Mutating a minibinder against a periplasmic heavy metal sensor

The target was a periplasmic heavy metal sensor from the Bacteroidota/Chlorobiota group.

Target sequence: MKYIFIFITALLLVVSSADAQPGGGRGKFRNRGGDPMKKLEQLEKVKLIETLNLEEETMLKLFSRRADHQKVMEDRNHKADLILDEMEELIDENKDGSKNKEINAKIAEFGQFMDQTRQMQHQFIASLSEILNPESHAKYIVFERNFRRELRDLLKKIRQNDLRFA

Starting binder: ELTEEEFERALERATDMLKYKLYNEYGPENVSAEELAFAIMNAAYFIRKGATPEEAAEIAIDILRQ

Computed backbone of the complex, before any changes:
């Protein structure tokens, strides 16, 4: 038991150490310019390794595909924001409906962009059958849903200052 | 290992310790919801591995301070 804690703690510290760099005169904890979501991502990786219990080569392929997909989704999110920025400009310029046609076209563009993004997300999940057997593939899908739900529910409780456990 | 009830009780105790230590040491406005959630999820992980609530809270704070 004690050696398991030491090993797991060291693993988590090694994985997260680059993201937890010290800040200026406020000390490490108050320098939250480092991304706490990056630290949470490292916990997700550790739990995923334990849940799937894959051979090293397969696990590396999975994480490489996850990393590539995350970069694609970051880019898609950025581009979605640019479309919304353009929509906001059209709203600001709309005098007596003078931009209604352009606004409708932008709404359609945004919808098509978001449909494509959802398709890319489904394609990523489906593609994992190339490296995961059916059981591991299903475990991955269930794990991702459960991990994100746990985080979302916890953030909601914290922001409502309603952090109670029965 | 732990029953669901035992786990929930242990996590509640660790959560109370995390809130006490972080909010008292740094102020509530200086601890984001994301950082507290991160610490609580780490504590939960270590409790499931057999840590006491106290051990889990300390480990979670140490990880957060990295």

All structures here were modeled, so every effect on binding is a prediction rather than a measurement.

The first mutant combined E35N, K49L and A51L. Binder Glu35 had rested against target Pro36, while binder Lys49 and Ala51 lay against target Phe5, the lysine also forming a salt bridge with target Glu50. This form of the binder was predicted to grip the target far less tightly than the start, which remained the running best. No reliable pose emerged, but leucine could not have kept the salt bridge, a possible cost.

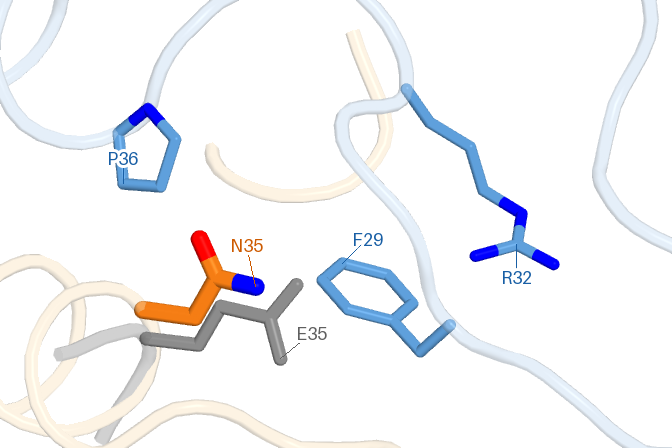
E35N with target Phe29, Arg32 and Pro36, showing the old side chain in gray, the new one in orange and target residues in blue. Each close-up shows one of several predicted models, with close polar atoms joined by dashes; the text counts only contacts that most of the models share.

A33I, E35D and K49I altered binder residues that had touched target Ile158, Pro36, and Phe5 and Glu50, respectively. According to the prediction, they made the binder much worse at holding the target. Its placement was uncertain, though once again the positive charge facing target Glu50 had been removed.

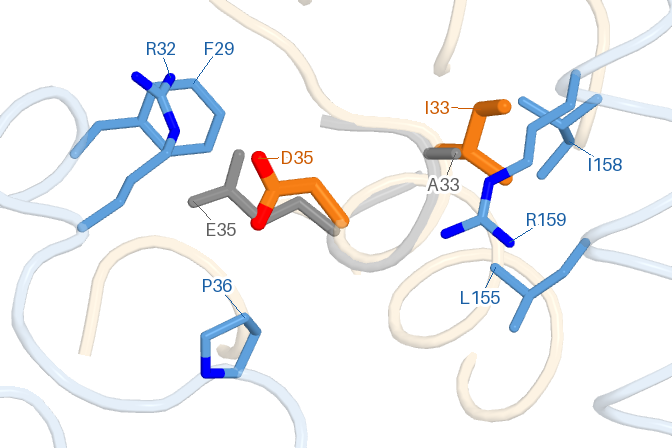
A33I and E35D, overlaid on the earlier pose, with target Pro36, Leu155, Ile158 and Arg159.

Next came V31K, E35D and L64N. Binder Val31 had grazed target Phe29, and binder Glu35 had met target Pro36. Binder Leu64 had leaned on target Phe29 and made a backbone hydrogen bond to target Lys39. Under this variant, the predicted interaction was essentially unaffected, and the running best stood. The new side chains made faint contact at most, while binder Phe38 shifted toward target Pro36, Met37 and Leu151. Gains and losses may have balanced.

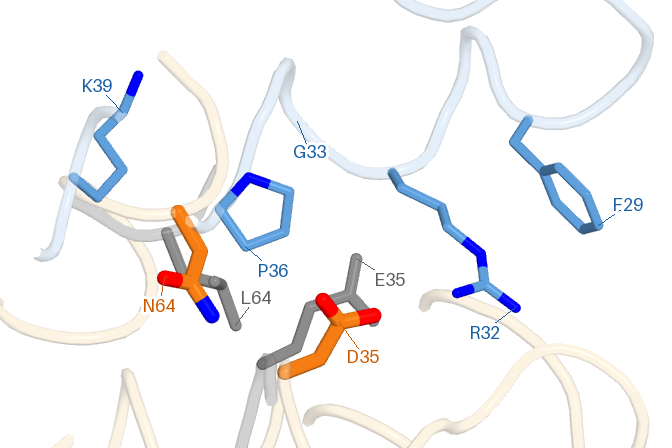
E35D and L64N with target Phe29, Pro36 and Lys39.

E12F, N42E and L64W replaced binder Glu12, which had touched target Phe165, binder Asn42, which had brushed target Leu12 and Leu43, and binder Leu64, beside target Phe29 and Lys39. The predicted effect was weaker binding. Both new aromatic rings only skimmed the target, and binder Glu42 sat loosely by target Lys39 and Leu43. The added bulk apparently bought little, and a charge may have suited the leucine's surroundings poorly.

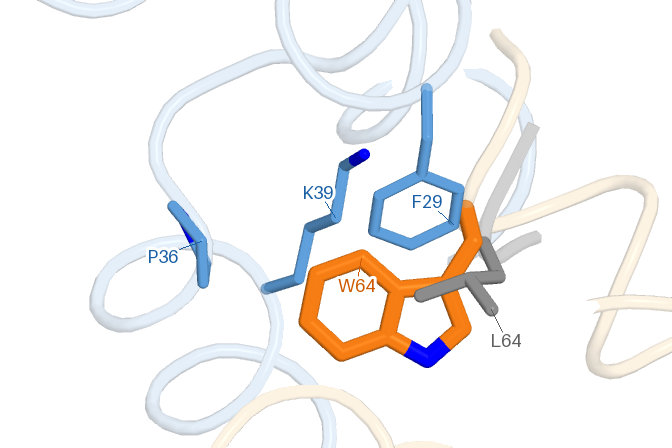
L64W with target Phe29, Pro36 and Lys39.

Another mutant carried K19I, E34I and F38Y. Binder Lys19 had contacted target Leu163, and binder Phe38 target Lys39 and Leu40. Binder Glu34 had lain against target Met37 and Leu155 while pairing with target Arg159. The variant's predicted affinity decreased sharply. With no dependable complex to inspect, losing that charge pair was only one plausible cause.

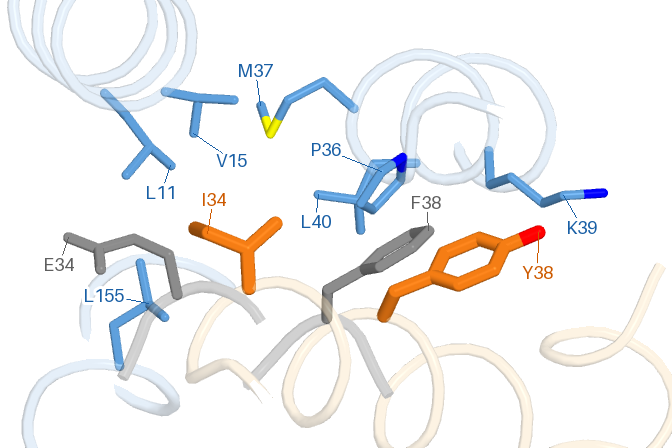
E34I and F38Y with target Pro36, Met37, Lys39, Leu40 and Leu155.

E34K, E35D and A51L changed the binder's partners for target Arg159, Pro36 and Phe5. This form was predicted to grip the target far less tightly and had no well-defined pose. A lysine at binder position 34 would have faced the positive arginine, potentially turning attraction into repulsion.

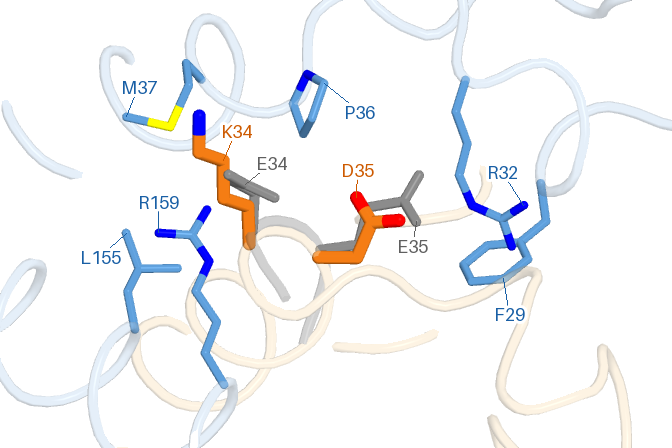
E34K and E35D, overlaid on the earlier pose, with target Pro36, Met37 and Arg159.

E12P, N30S and F38Q involved binder Glu12, next to target Phe165, binder Asn30, hydrogen-bonded to target Arg30, and binder Phe38, against target Lys39 and Leu40. According to the prediction, the binder became much worse at holding the target. It could not be placed reliably. Proline may have disrupted the binder's first helix, and polar glutamine may have been a poor neighbor for the target leucine.

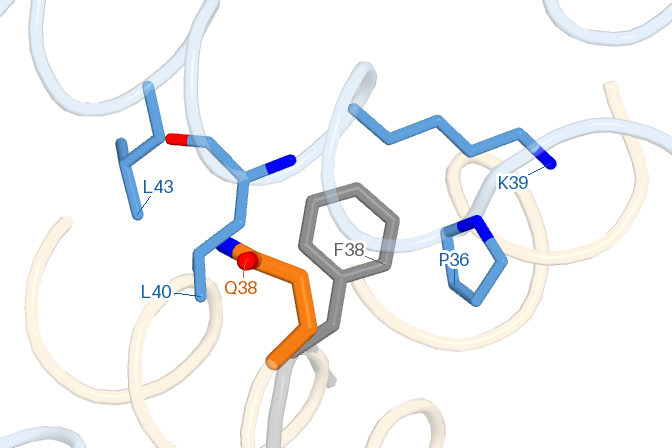
F38Q, overlaid on the earlier pose, with target Pro36, Lys39, Leu40 and Leu43.

E12D, V31M and E34R revisited binder residues that had touched target Phe165, grazed target Phe29 and paired with target Arg159, respectively. Under this variant, the modeled interaction was strongly disfavored. Binder Asp12 and Met31 found no lasting partners. Binder Arg34 still reached target Met37 but put its positive charge near target Arg159, so repulsion probably contributed.

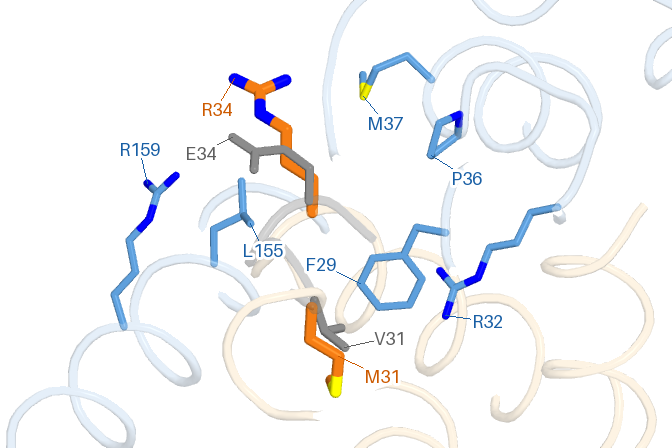
E34R and V31M with target Phe29, Met37, Leu155 and Arg159.

Y26R, K49L and I59F followed. Binder Tyr26 had rested on target Phe29, binder Lys49 had met target Phe5 and Glu50, and binder Ile59 had brushed target Thr9. The predicted effect was much weaker binding, with no settled arrangement of the chains. Giving up an aromatic contact and a salt bridge together could have accounted for it.

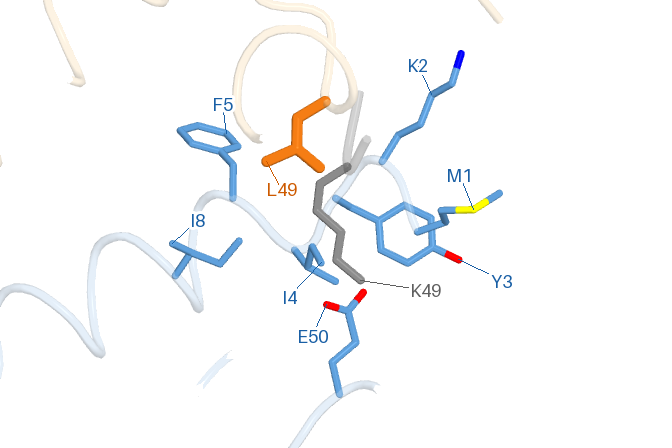
K49L with target Ile4, Phe5, Ile8 and Glu50.

L11K, L22Y and M41R changed three hydrophobic binder residues. Leu11 had touched target Phe165, Leu22 target Phe29, and Met41 had nestled among target Leu40, Phe147, Glu150, Leu151 and Leu154. Predicted affinity decreased steeply, and the pose was unresolved. Burying a charge is costly, so arginine in that mostly oily pocket was a natural suspect.

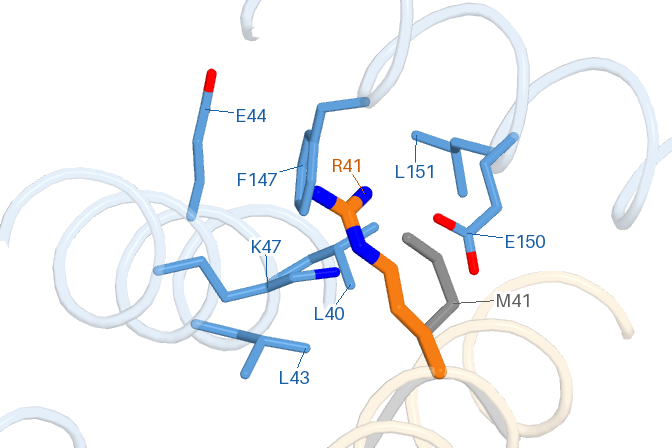
M41R, overlaid on the earlier pose, with target Leu40, Phe147, Glu150 and Leu151.

The next mutant had S32T, E35D and N42W. Binder Ser32 had lacked a regular partner, binder Glu35 had touched target Pro36, and binder Asn42 had only just reached target Leu12 and Leu43. This form was predicted to grip the target far more tightly and became the running best, so all three mutations were carried forward.

Binder Trp42 lay against target Leu12, Gln42 and Leu43 and hydrogen-bonded to the backbone of target Lys39. Tryptophan can do both because its broad hydrophobic ring system carries a donor NH. Binder Asp35 met target Phe29 and formed a salt bridge with target Arg30, which binder Thr32 grazed. Since E35D had appeared earlier without a gain, the tryptophan seemed the likeliest contributor, although no mutant isolated it.

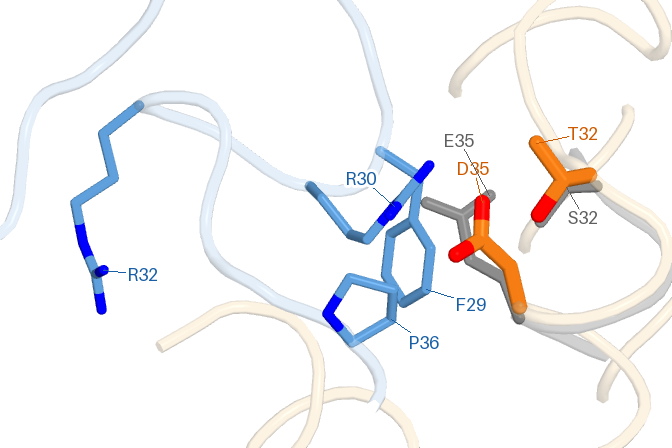
E35D and S32T with target Phe29, Arg30, Arg32 and Pro36.

On this new background came Y26N, A37I and W42V. Binder Tyr26 had touched target Lys28 and Phe29, binder Ala37 target Leu155, and binder Trp42 the site around target Leu43. According to the prediction, the mutations made the binder much worse at holding the target. No trustworthy pose resulted. Valine could supply neither tryptophan's reach nor its hydrogen bond, and isoleucine may have crowded the alanine's space.

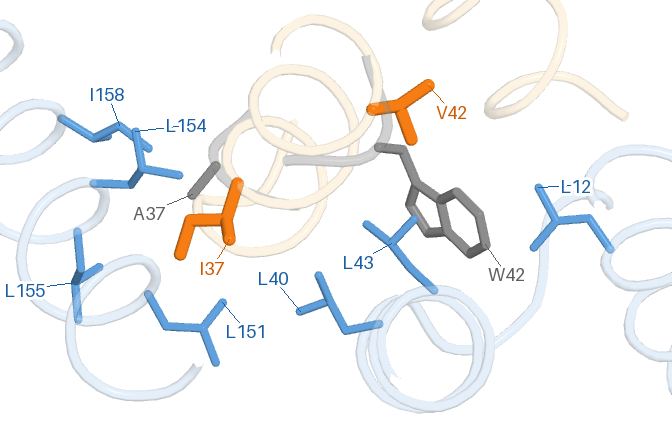
A37I and W42V with target Leu12, Leu43, Leu154 and Leu155.

E25Q, K49F and Q66L replaced binder Glu25, which had no persistent contact, binder Lys49, paired with target Glu50, and binder Gln66, lightly touching target Leu12, Arg32 and Lys39. Under this variant, the predicted interaction was strongly disfavored, and the binder's position was unclear. As with leucine and isoleucine at binder position 49, the missing charge offered a consistent explanation.

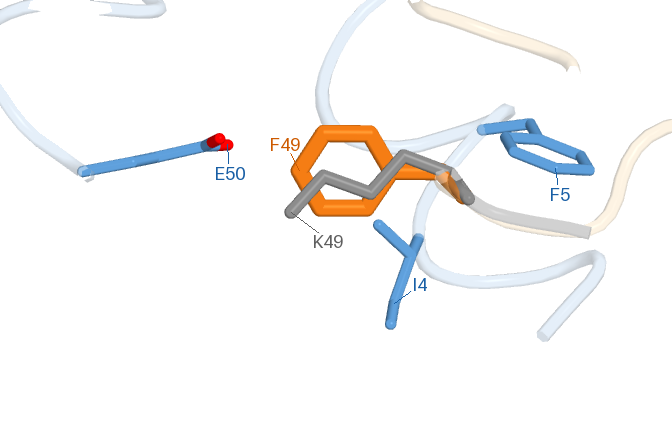
K49F, overlaid on the earlier pose, with target Ile4, Phe5 and Glu50.

E29Q, E34D and L36M were chemically conservative. Binder Glu29 had no stable partner, binder Glu34 had contacted target Leu155 and Arg159, and binder Leu36 had rested on target Ile158. The predicted effect was much weaker binding. Aspartate kept the charge with less reach, which may have mattered, but without a credible pose the contacts could not explain the drop.

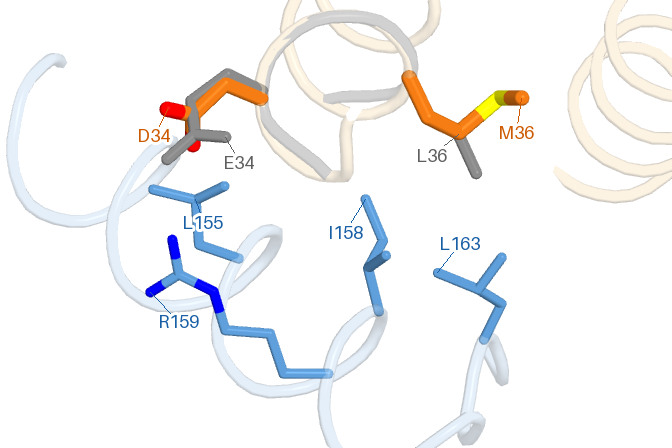
E34D and L36M, overlaid on the earlier pose, with target Leu155, Ile158 and Arg159.

Y23Q, A37M and G50W changed binder Tyr23, which had no consistent target contact, binder Ala37, against target Leu155, and binder Gly50, just touching target Met1. Predicted affinity decreased greatly, and no clear docking position emerged. Like isoleucine, methionine may have been too large for binder position 37, though replacing a loop glycine could also have strained the binder.

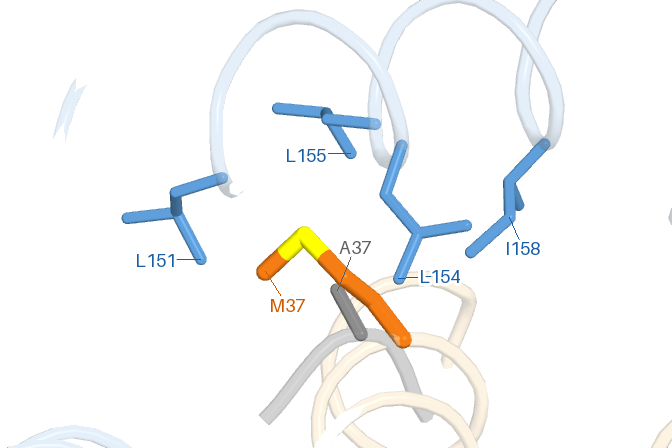
A37M with target Leu151, Leu154, Leu155 and Ile158.

Then came E8K, A33P and F38A. Binder Glu8 had touched target Phe165 and Ala166, and binder Ala33 had skimmed target Leu155, Ile158 and Arg159. Binder Phe38 had lain against target Pro36, Met37, Leu40 and Leu151. This form was predicted to grip the target more tightly and became the running best, with all three mutations retained.

Binder Lys8 made no lasting contact, but binder Pro33 settled against target Ile158 and Arg159. Proline is often comfortable at the start of a helix, where this one sat. Binder Ala38 kept target Pro36 and Leu40, and binder Glu34 now reached Pro36 too. Removing the ring may have allowed a closer fit, which the bulkier tyrosine and glutamine tried earlier would not have offered.

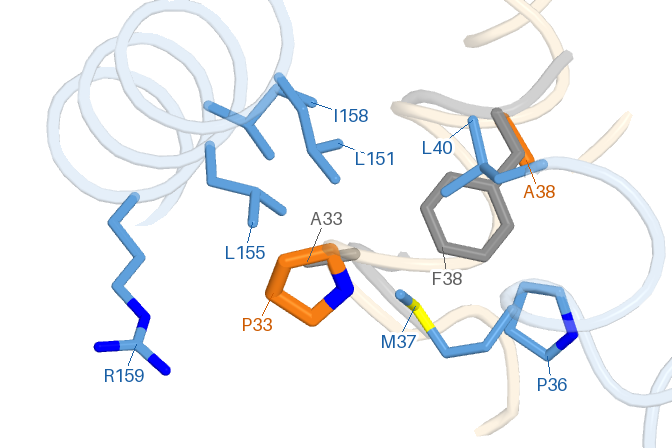
F38A and A33P with target Pro36, Leu40, Ile158 and Arg159.

G50I, I63K and L64D altered binder Gly50, now without a steady partner, binder Ile63, whose hydrogen bond to target Lys39 involved backbone, and binder Leu64, against target Phe29 and Lys39. According to the prediction, the binder became much worse at holding the target, and its pose was undetermined. Asparagine had been tolerated at binder position 64 in an earlier mutant, so the added charges or the lost glycine seemed likelier causes than leucine's absence alone.

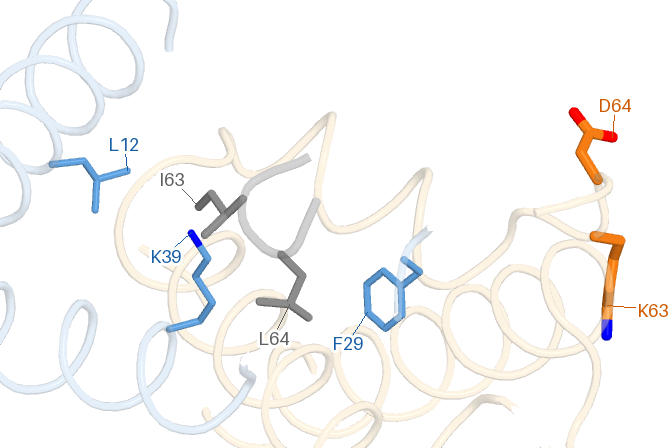
L64D and I63K, overlaid on the earlier pose, with target Leu12, Phe29 and Lys39.

The best design overall carried E8K, S32T, A33P, E35D, F38A and N42W. It was predicted to bind far better than the start, with a confidently modeled interface.

Final binder: ELTEEEFKRALERATDMLKYKLYNEYGPENVTPEDLAAAIMWAAYFIRKGATPEEAAEIAIDILRQ

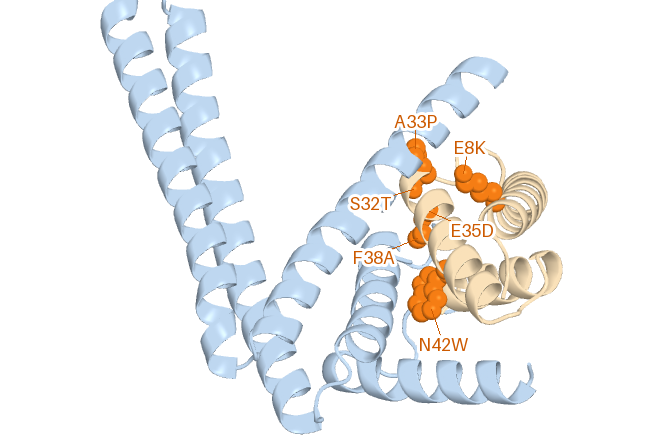
The whole final complex, with the target in pale blue, the binder in pale orange and side chains that differ from the start as orange spheres.

The predictions favored an interface carried by the binder's second helix, though mutations always came in groups and individual roles remained inferences. At its center, they favored hydrophobic Met41 in the pocket around target Leu40, Phe147 and Leu151, and a large hydrogen-bonding aromatic, Trp42, by target Leu12, Leu43 and the Lys39 backbone. Binder Tyr45, never varied, and positively charged Lys49 both engaged target Glu50. Small side chains suited binder positions 37 and 38, while binder Pro33 and Leu36 covered target Ile158. Binder Leu22, Tyr26, Asp35 and Leu64 gathered around target Phe29. Glutamate was favored at binder position 34, although neither its salt bridge nor that of Asp35 appeared in the final model.

The predictions argued against a positive charge at binder position 34, a buried charge at 41, bulk at 37, a small or acidic side chain at 42, and trading Lys49 for a hydrophobic residue.